# Substitutions in a minibinder against serine acetyltransferase

The target is serine acetyltransferase from Salinivibrio.

Target sequence: MNYFHFKGKRRLAQHWQRRILYKYGCDIEPGVKIHSSCIFPHPVGITLGKNVVIDENVKIHQNVTIGSSPLKSGKELMPKIEKNVTIFAGAVIAGDLTISHGAIIGANAVISRDIQAKSTVVTAKPTILT

Starting binder: MSDEEEEALAALLADIDENGSPRESDAEELASFSDKEFEAVDRFAERQMKKSNSKSAIFLIKFLVLLQEMVEEEEEEERQ

Backbone model:
């Protein structure tokens, strides 16, 4: 890449944000804070909204969305993910809430409330029609 | 790549991949890079984009977060 093509740190950040979005399907908004020990077992399809905070040893699987509620306006607080949380594939965490340390968020779970420490959240079992 | 560029990349990689340091120190370290070191890191990121493996994707995600954090801190200072 020609360094003269990009001036200013903001334009460089926007350049990389777009490229990562298009190659990996990961939409990482400005203001996100990720502890360096965060683990991405399959780093694809992950959306992290503005100012989302991810703490130590958090594991985020593919196709996870963490962001604000689309129905709220004004100054919104984003989800805070405390240490040692595991978020399984396809989960959606939205709103001004805290996922407390050690929690496990099951695949495809939709979370819009605070989750207590060391809890496990799962979706309902499928209904089998015969 | 020069020895200086290799040293800058190695330091950044060690901080991103292995060090559990506070996020502020990682952003402060990147912000302290000379233009030459910054260009070397950007070229390393370009090489990661050409690979098709999870380690390269994880590096790029963390690099983007760190780069955006650096920009946010600069904007916060301007508002004060």
């Amino acid at each position: 890449m020609n360094y003269f093509h990009f001036k200013g740190k903001r334009r460089l950040a926007q350049h990389w944000q777009r490229r990562i979005l298009y190659k990996y399907g990961c939409d990482i908004e400005p203001g996100v804070k990720i502890h360096s020990s965060c683990i991405f077992p399959h780093p694809v399809g992950i959306t992290l909204g503005k100012n989302v905070v991810i703490d130590e040893n958090v594991k985020i699987h593919q196709n996870v969305t963490i962001g604000s509620s689309p129905l709220k306006s004004g100054k919104e607080l984003m989800p805070k993910i405390e240490k040692n949380v595991t978020i399984f594939a396809g989960a959606v965490i939205a709103g001004d809430l805290t996922i407390s340390h050690g929690a496990i968020i099951g695949a495809n779970a939709v979370i819009s409330r605070d989750i207590q420490a060391k809890s496990t959240v799962v979706t309902a079992k499928p209904t089998i029609l015969t | 790549m020069s020895d200086e560029e290799e040293e800058a990349l190695a330091a950044l990689l060690a901080d991103i991949d292995e060090n559990g340091s506070p996020r502020e120190s990682d952003a402060e370290e990147l912000a302290s890079f000379s233009d030459k070191e910054f260009e070397a890191v950007d070229r390393f990121a370009e090489r990661q984009m050409k690979k098709s493996n999870s380690k390269s994707a994880i590096f790029l995600i963390k690099f983007l977060v760190l780069l955006q954090e650096m920009v946010e801190e600069e904007e916060e200072e301007e508002r004060q």

All structures and binding outcomes below were estimated by computation, and none has been measured.

## The face around target W16 and Y24

R23V+E46M+A57L+M70E likely disfavored complex formation strongly compared with the starting binder, which remained the template. Binder M46 still lay against target W16 and R19 but could not form the glutamate's salt bridge to R19. E70 lost the methionine's contact with target K9, and position 23 stayed off the interface. The larger L57 reached target F40 as well as Y24 and P43, while the binder shifted and its S54 and I58 left P43. Crowding and the lost charge pair may both have contributed.

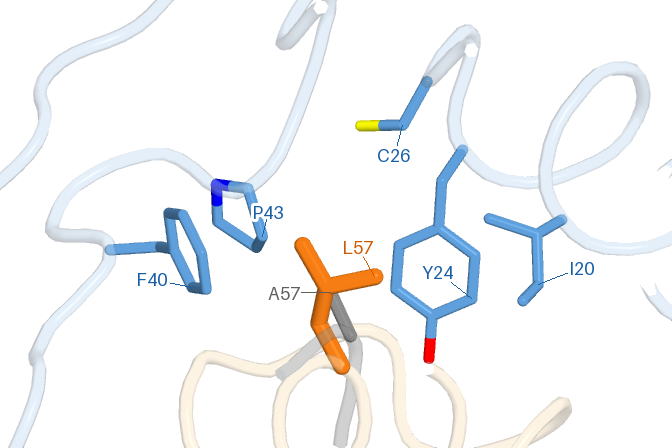
A57L near target Y24, F40 and P43, with the old binder laid onto the new pose, the old side chain gray, the new one orange and target residues blue. Each close-up shows one of several predicted models, with close polar atoms joined by dashes; the description keeps to bonds found in a majority of the models.

Relative to the template, M49I+L60S+F63L+L64V greatly weakened the predicted association, and no reliable bound arrangement emerged. All four original side chains had touched target W16, and L60 and L64 had also covered I20. Shortening or reshaping them together probably stripped too much from this hydrophobic patch.

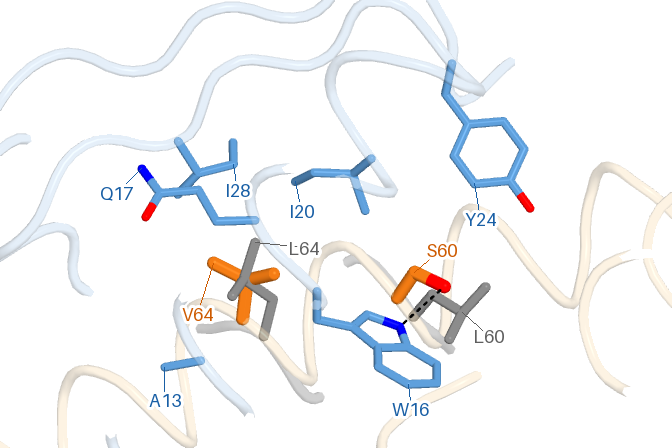
L64V and L60S beside target W16, Q17, I20 and Y24.

Carrying A45L, the binder formed a stronger predicted interaction than the template did, and this variant became the new template. Position 45, in helix 3, faced target W16 before and after, but leucine offers the indole ring more nonpolar surface than alanine, a plausible source of the gain. The backbone of binder A31 also picked up a hydrogen bond to target K9.

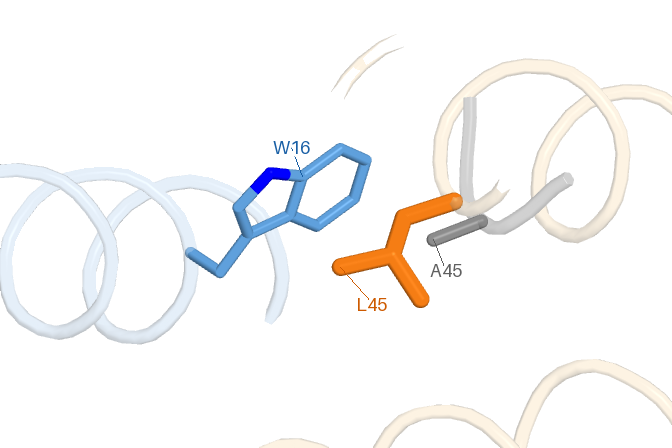
A45L next to target W16.

## Helix 4 and the target loop at I28

With Q68N in place, the binder appeared to underperform the template by a wide margin in the prediction. Binder Q68 had hydrogen bonded to the backbone of target I28 while resting against P30. Asparagine kept the P30 contact but lost the bond, presumably because its amide sits on a side chain one carbon shorter. Binder L64 also moved from target W16 toward A13, and the bond from binder A31 to target K9 disappeared.

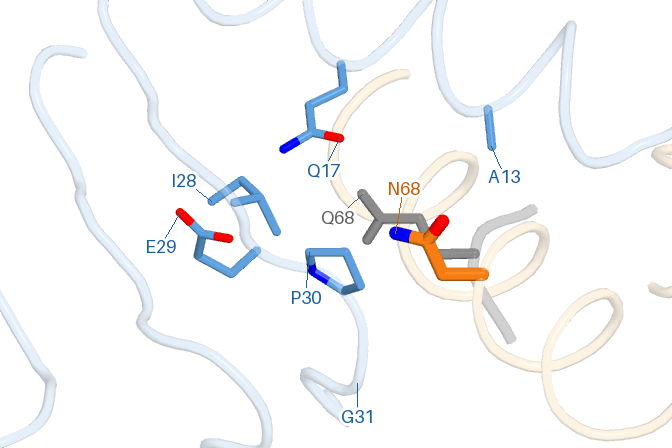
Q68N beside target I28, E29 and P30.

Predicted binding with E39F+M49S+L64M+Q68R worsened sharply. Binder R68 bonded to target Q17 and the backbone of I28 and E29, M64 retained the leucine's partners, and F39 found no stable partner. S49, however, only grazed target K23 and Y24, whereas methionine had stretched across W16, R19, K23 and Y24. Extra hydrogen bonds may have been poor compensation for that lost cover, though no substitution was isolated.

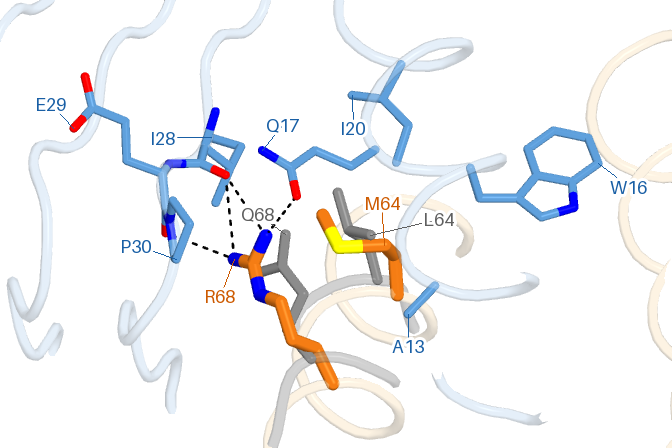
L64M and Q68R among target W16, Q17, I28 and E29.

## Helix 3 and its flanks

D17A+P22A+F38M+E77R likely favored complex formation, and all four substitutions were carried into the template. Binder M38 met target K9 and L12 just as phenylalanine had, and binder L67 gained contact with target W16. Positions 17 and 77 stayed clear of the target, and 22 only brushed it. A flexible methionine might have let the helices settle better, but the contacts did not reveal which change mattered.

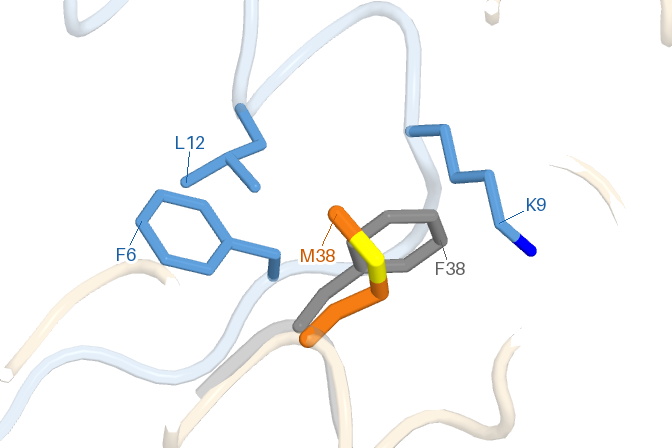
F38M near target F6, K9 and L12.

Relative to the template, S54D did not appreciably alter the predicted association and was not kept. Serine and aspartate both leaned on target P43 from the start of helix 4, and the added charge found no partner.

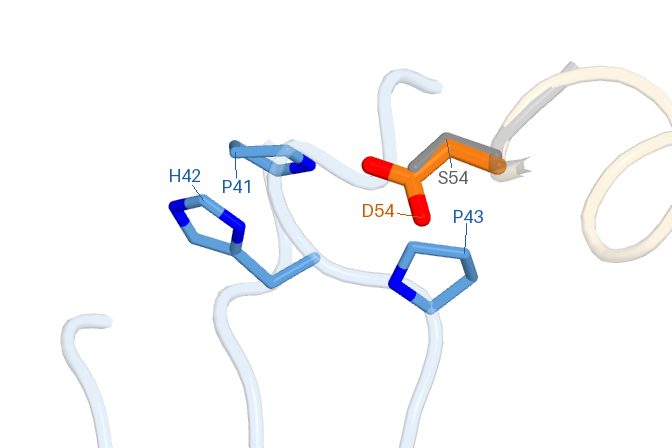
S54D beside target P41, H42 and P43.

Carrying M38L+E39M+D42W+M49Y, the binder was predicted to interact far more weakly than the template, and its placement became uncertain. Binder D42 had hydrogen bonded to target W16 and touched F6 and L12, while M49 had extended from target W16 to K23. Bulky rings at both positions may have kept helix 3 from seating, although the changes at 38 and 39 could also have contributed.

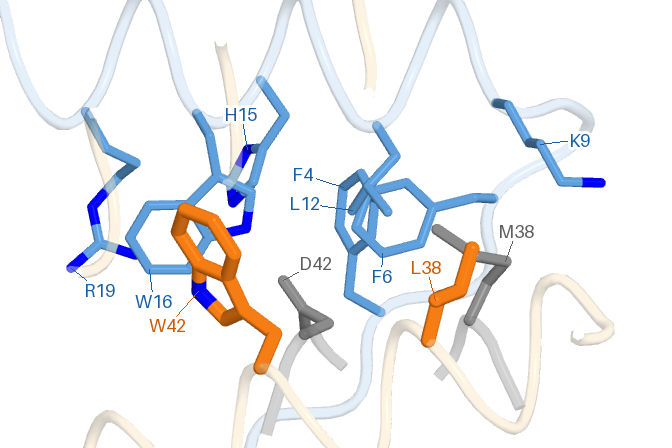
D42W and M38L near target F6, K9, L12 and W16, with the variant laid onto the earlier design's pose.

With D42E in place, the binder appeared to underperform the template in modelled binding. Glutamate preserved the charge and the contact with target L12, but lost F6 and the hydrogen bond to W16. Binder M38 also left target L12, and binder M49 left target I20. Aspartate's shorter reach seemed to position its carboxylate for the indole NH, so even a conservative substitution had a cost.

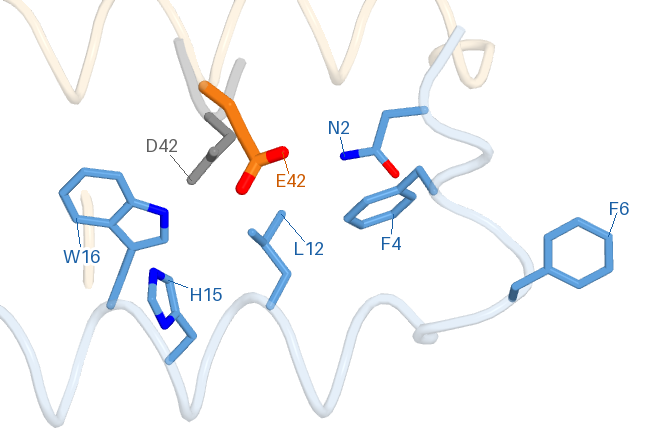
D42E among target F6, L12 and W16.

Predicted binding with A10I+E24D+L45M+E73I held about level, and the template stayed. Binder positions 10, 24 and 73 had no lasting contact with the target. M45 took over the leucine's place against target W16, suggesting that either sizeable aliphatic side chain could serve there.

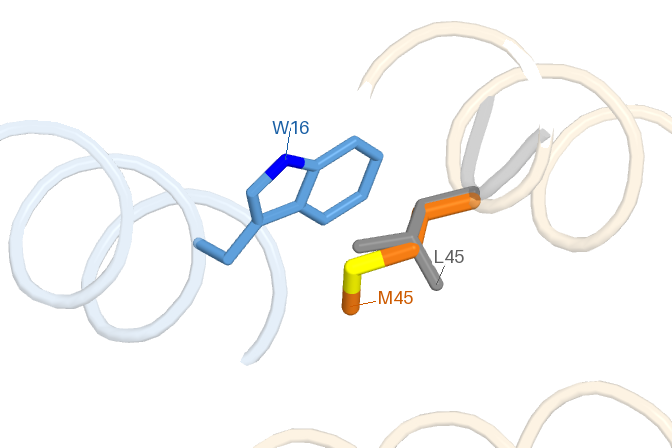
L45M next to target W16.

## The rim near target K9 and S36

E74M likely left complex formation about unaffected and was not retained. The binder exchanged a salt bridge to target K9 for nonpolar contact with K9 and F6, while its K62 lost contact with target F40. Salt bridges at an exposed edge compete with water, which may explain why this one was replaceable.

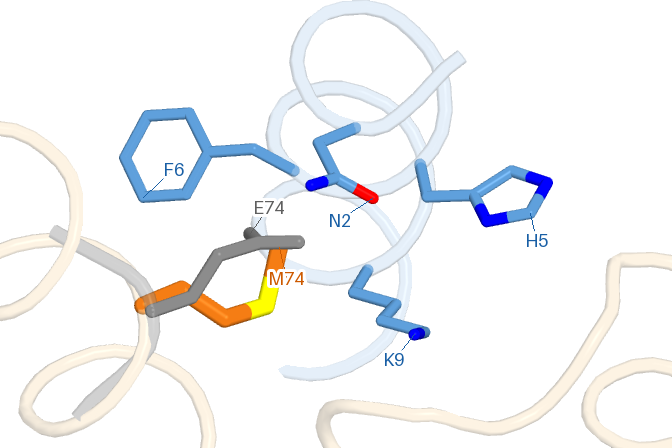
E74M near target F6 and K9.

Relative to the template, A31S did not noticeably alter the computed association, so alanine stayed. Binder position 31 bonded to target K9 through its backbone, which serine supplied equally well.

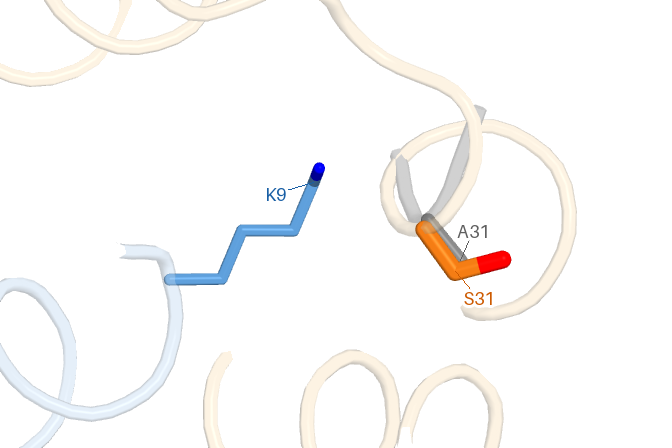
A31S beside target K9.

Carrying E18D+G20D+I58S+E74M, the binder roughly matched the template in predicted strength and did not replace it. Binder D20 made new hydrogen bonds to target H35 and S36, while D18 stayed uninvolved. S58 gave up target P43 but bonded to the backbone of F40. M74 lay along target K9 without a salt bridge, and binder E69 lost its bridge to target K33. Gains and losses may have cancelled.

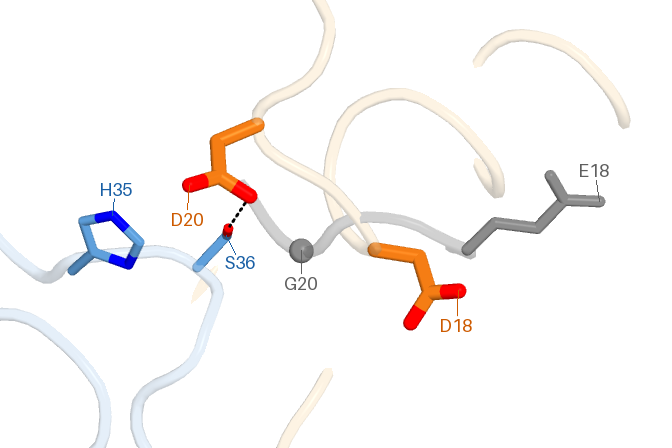
G20D and E18D near target H35 and S36, with the old binder laid onto the new pose.

## Along helices 3 and 4

With I58Y+L64M+E69D+M70G in place, the binder appeared to fall far below the template in predicted affinity. Binder M64 kept the leucine's partners, and Y58 traded target P43 for a bond to the S36 backbone, which binder K62 no longer held. D69 lost the salt bridge to target K33, and G70 lost contact with target K9. Glycine may also have loosened helix 4. Further away, binder M49 lost target I20 and its backbone bond to K23.

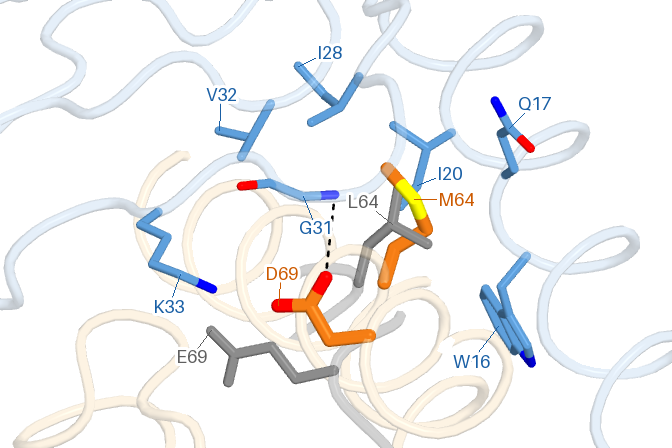
L64M and E69D near target W16, I20, I28 and K33.

Predicted binding with E39H+D42Y+S54L+I61F worsened greatly. Binder F61 added target I20, Y24 and P43 to the isoleucine's C26 and I28, H39 reached target F4, and L54 stayed on target P43. Y42 spread over target Y3, F4, H15 and W16 but lacked the aspartate's hydrogen bond to W16, as E42 had. That loss or crowding by the new rings may have outweighed the broader contact.

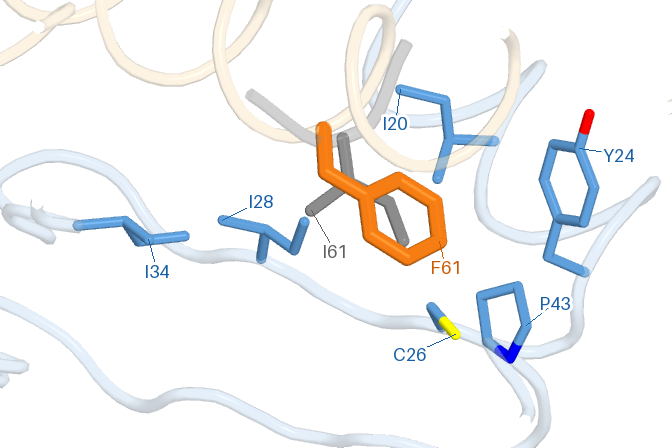
I61F among target I20, Y24, C26, I28 and P43.

L30A+S56T+A57Q+E69R likely disfavored complex formation substantially. Binder positions 30 and 56 had been marginal contacts. Q57 stayed against target Y24 and P43 and added a bond to the P43 backbone, but binder M49 and S52 lost their hydrogen bonds to target K23. R69 put a positive charge where glutamate had paired with target K33. Since that bridge had been lost before without a net cost, repulsion or extra bulk at 57 may have mattered more than its absence.

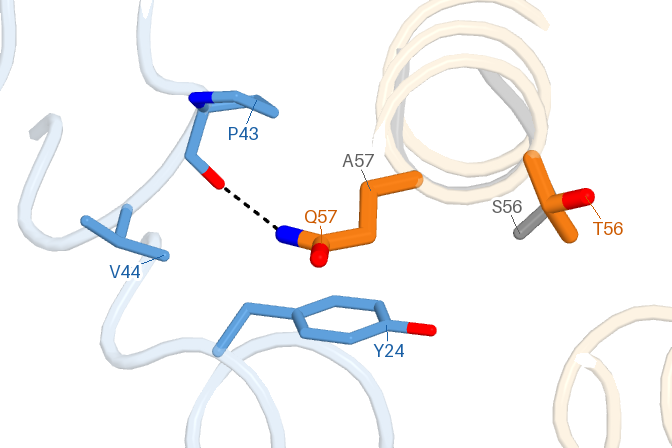
A57Q and S56T near target Y24, P43 and V44.

Relative to the template, A31E+F33Q+E46V+E74Q weakened the predicted association and was set aside. Binder positions 31 and 33 lost their backbone bonds to target K9, with E31 touching F4 instead, and Q74 traded its K9 salt bridge for contact with F6. V46 kept target W16 but lost the bridge to R19. The binder shifted, as it had in the variant containing E46M, hinting that this charge pair helped to locate helix 3.

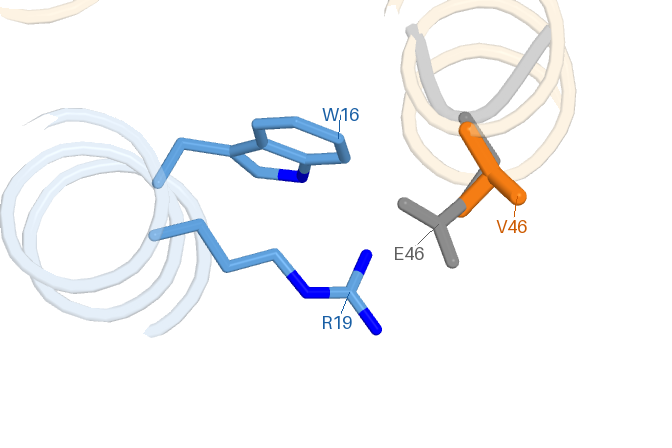
E46V beside target W16 and R19.

## What the target wants from a binder

The best design overall carried D17A+P22A+F38M+A45L+E77R. It was predicted to bind far better than the starting binder, with a confidently modelled interface.

Final binder: MSDEEEEALAALLADIAENGSARESDAEELASFSDKEMEAVDRFLERQMKKSNSKSAIFLIKFLVLLQEMVEEEEERERQ

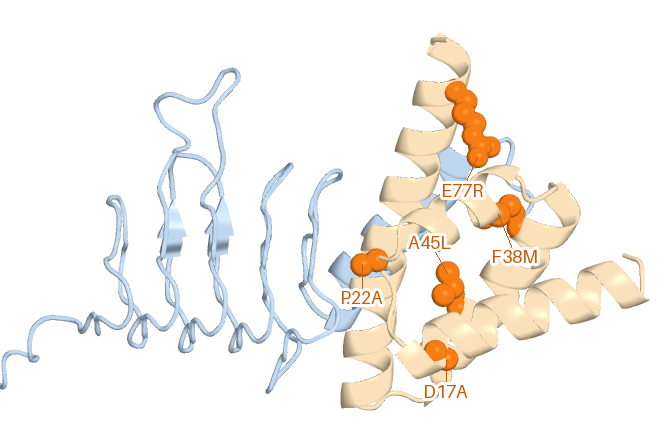
The whole final complex, with the target pale blue, the binder pale orange and side chains that differ from the start as orange spheres.

The predictions favored nonpolar cover over target W16, I20 and Y24, supplied by binder L45, M49, L60, L64 and L67. Position 45 gave the clearest evidence, with leucine preferred to alanine and methionine apparently acceptable. Binder M38 covered target K9 and L12, while I61 and V65 extended the hydrophobic contact to target C26, I28, V32 and I34.

The predictions also favored polar side chains of precise length: aspartate at binder 42 for target W16, and glutamine at binder 68 for the backbone of target I28. Glutamate at binder 46, facing target R19, seemed worth keeping, though it was never changed alone. Binder positions 31, 54 and 74 tolerated the single substitutions tried, without gain.

The changes to avoid were lengthening binder D42 or shortening Q68. Replacing M49 or M70, trimming L60 and L64, enlarging A57, or placing aromatic rings at 42, 58 or 61 also accompanied large predicted losses, but only in combinations, so those cautions are less certain. Across these variants, fit around target W16 and well-placed hydrogen bonds appeared to matter more than touching additional target residues.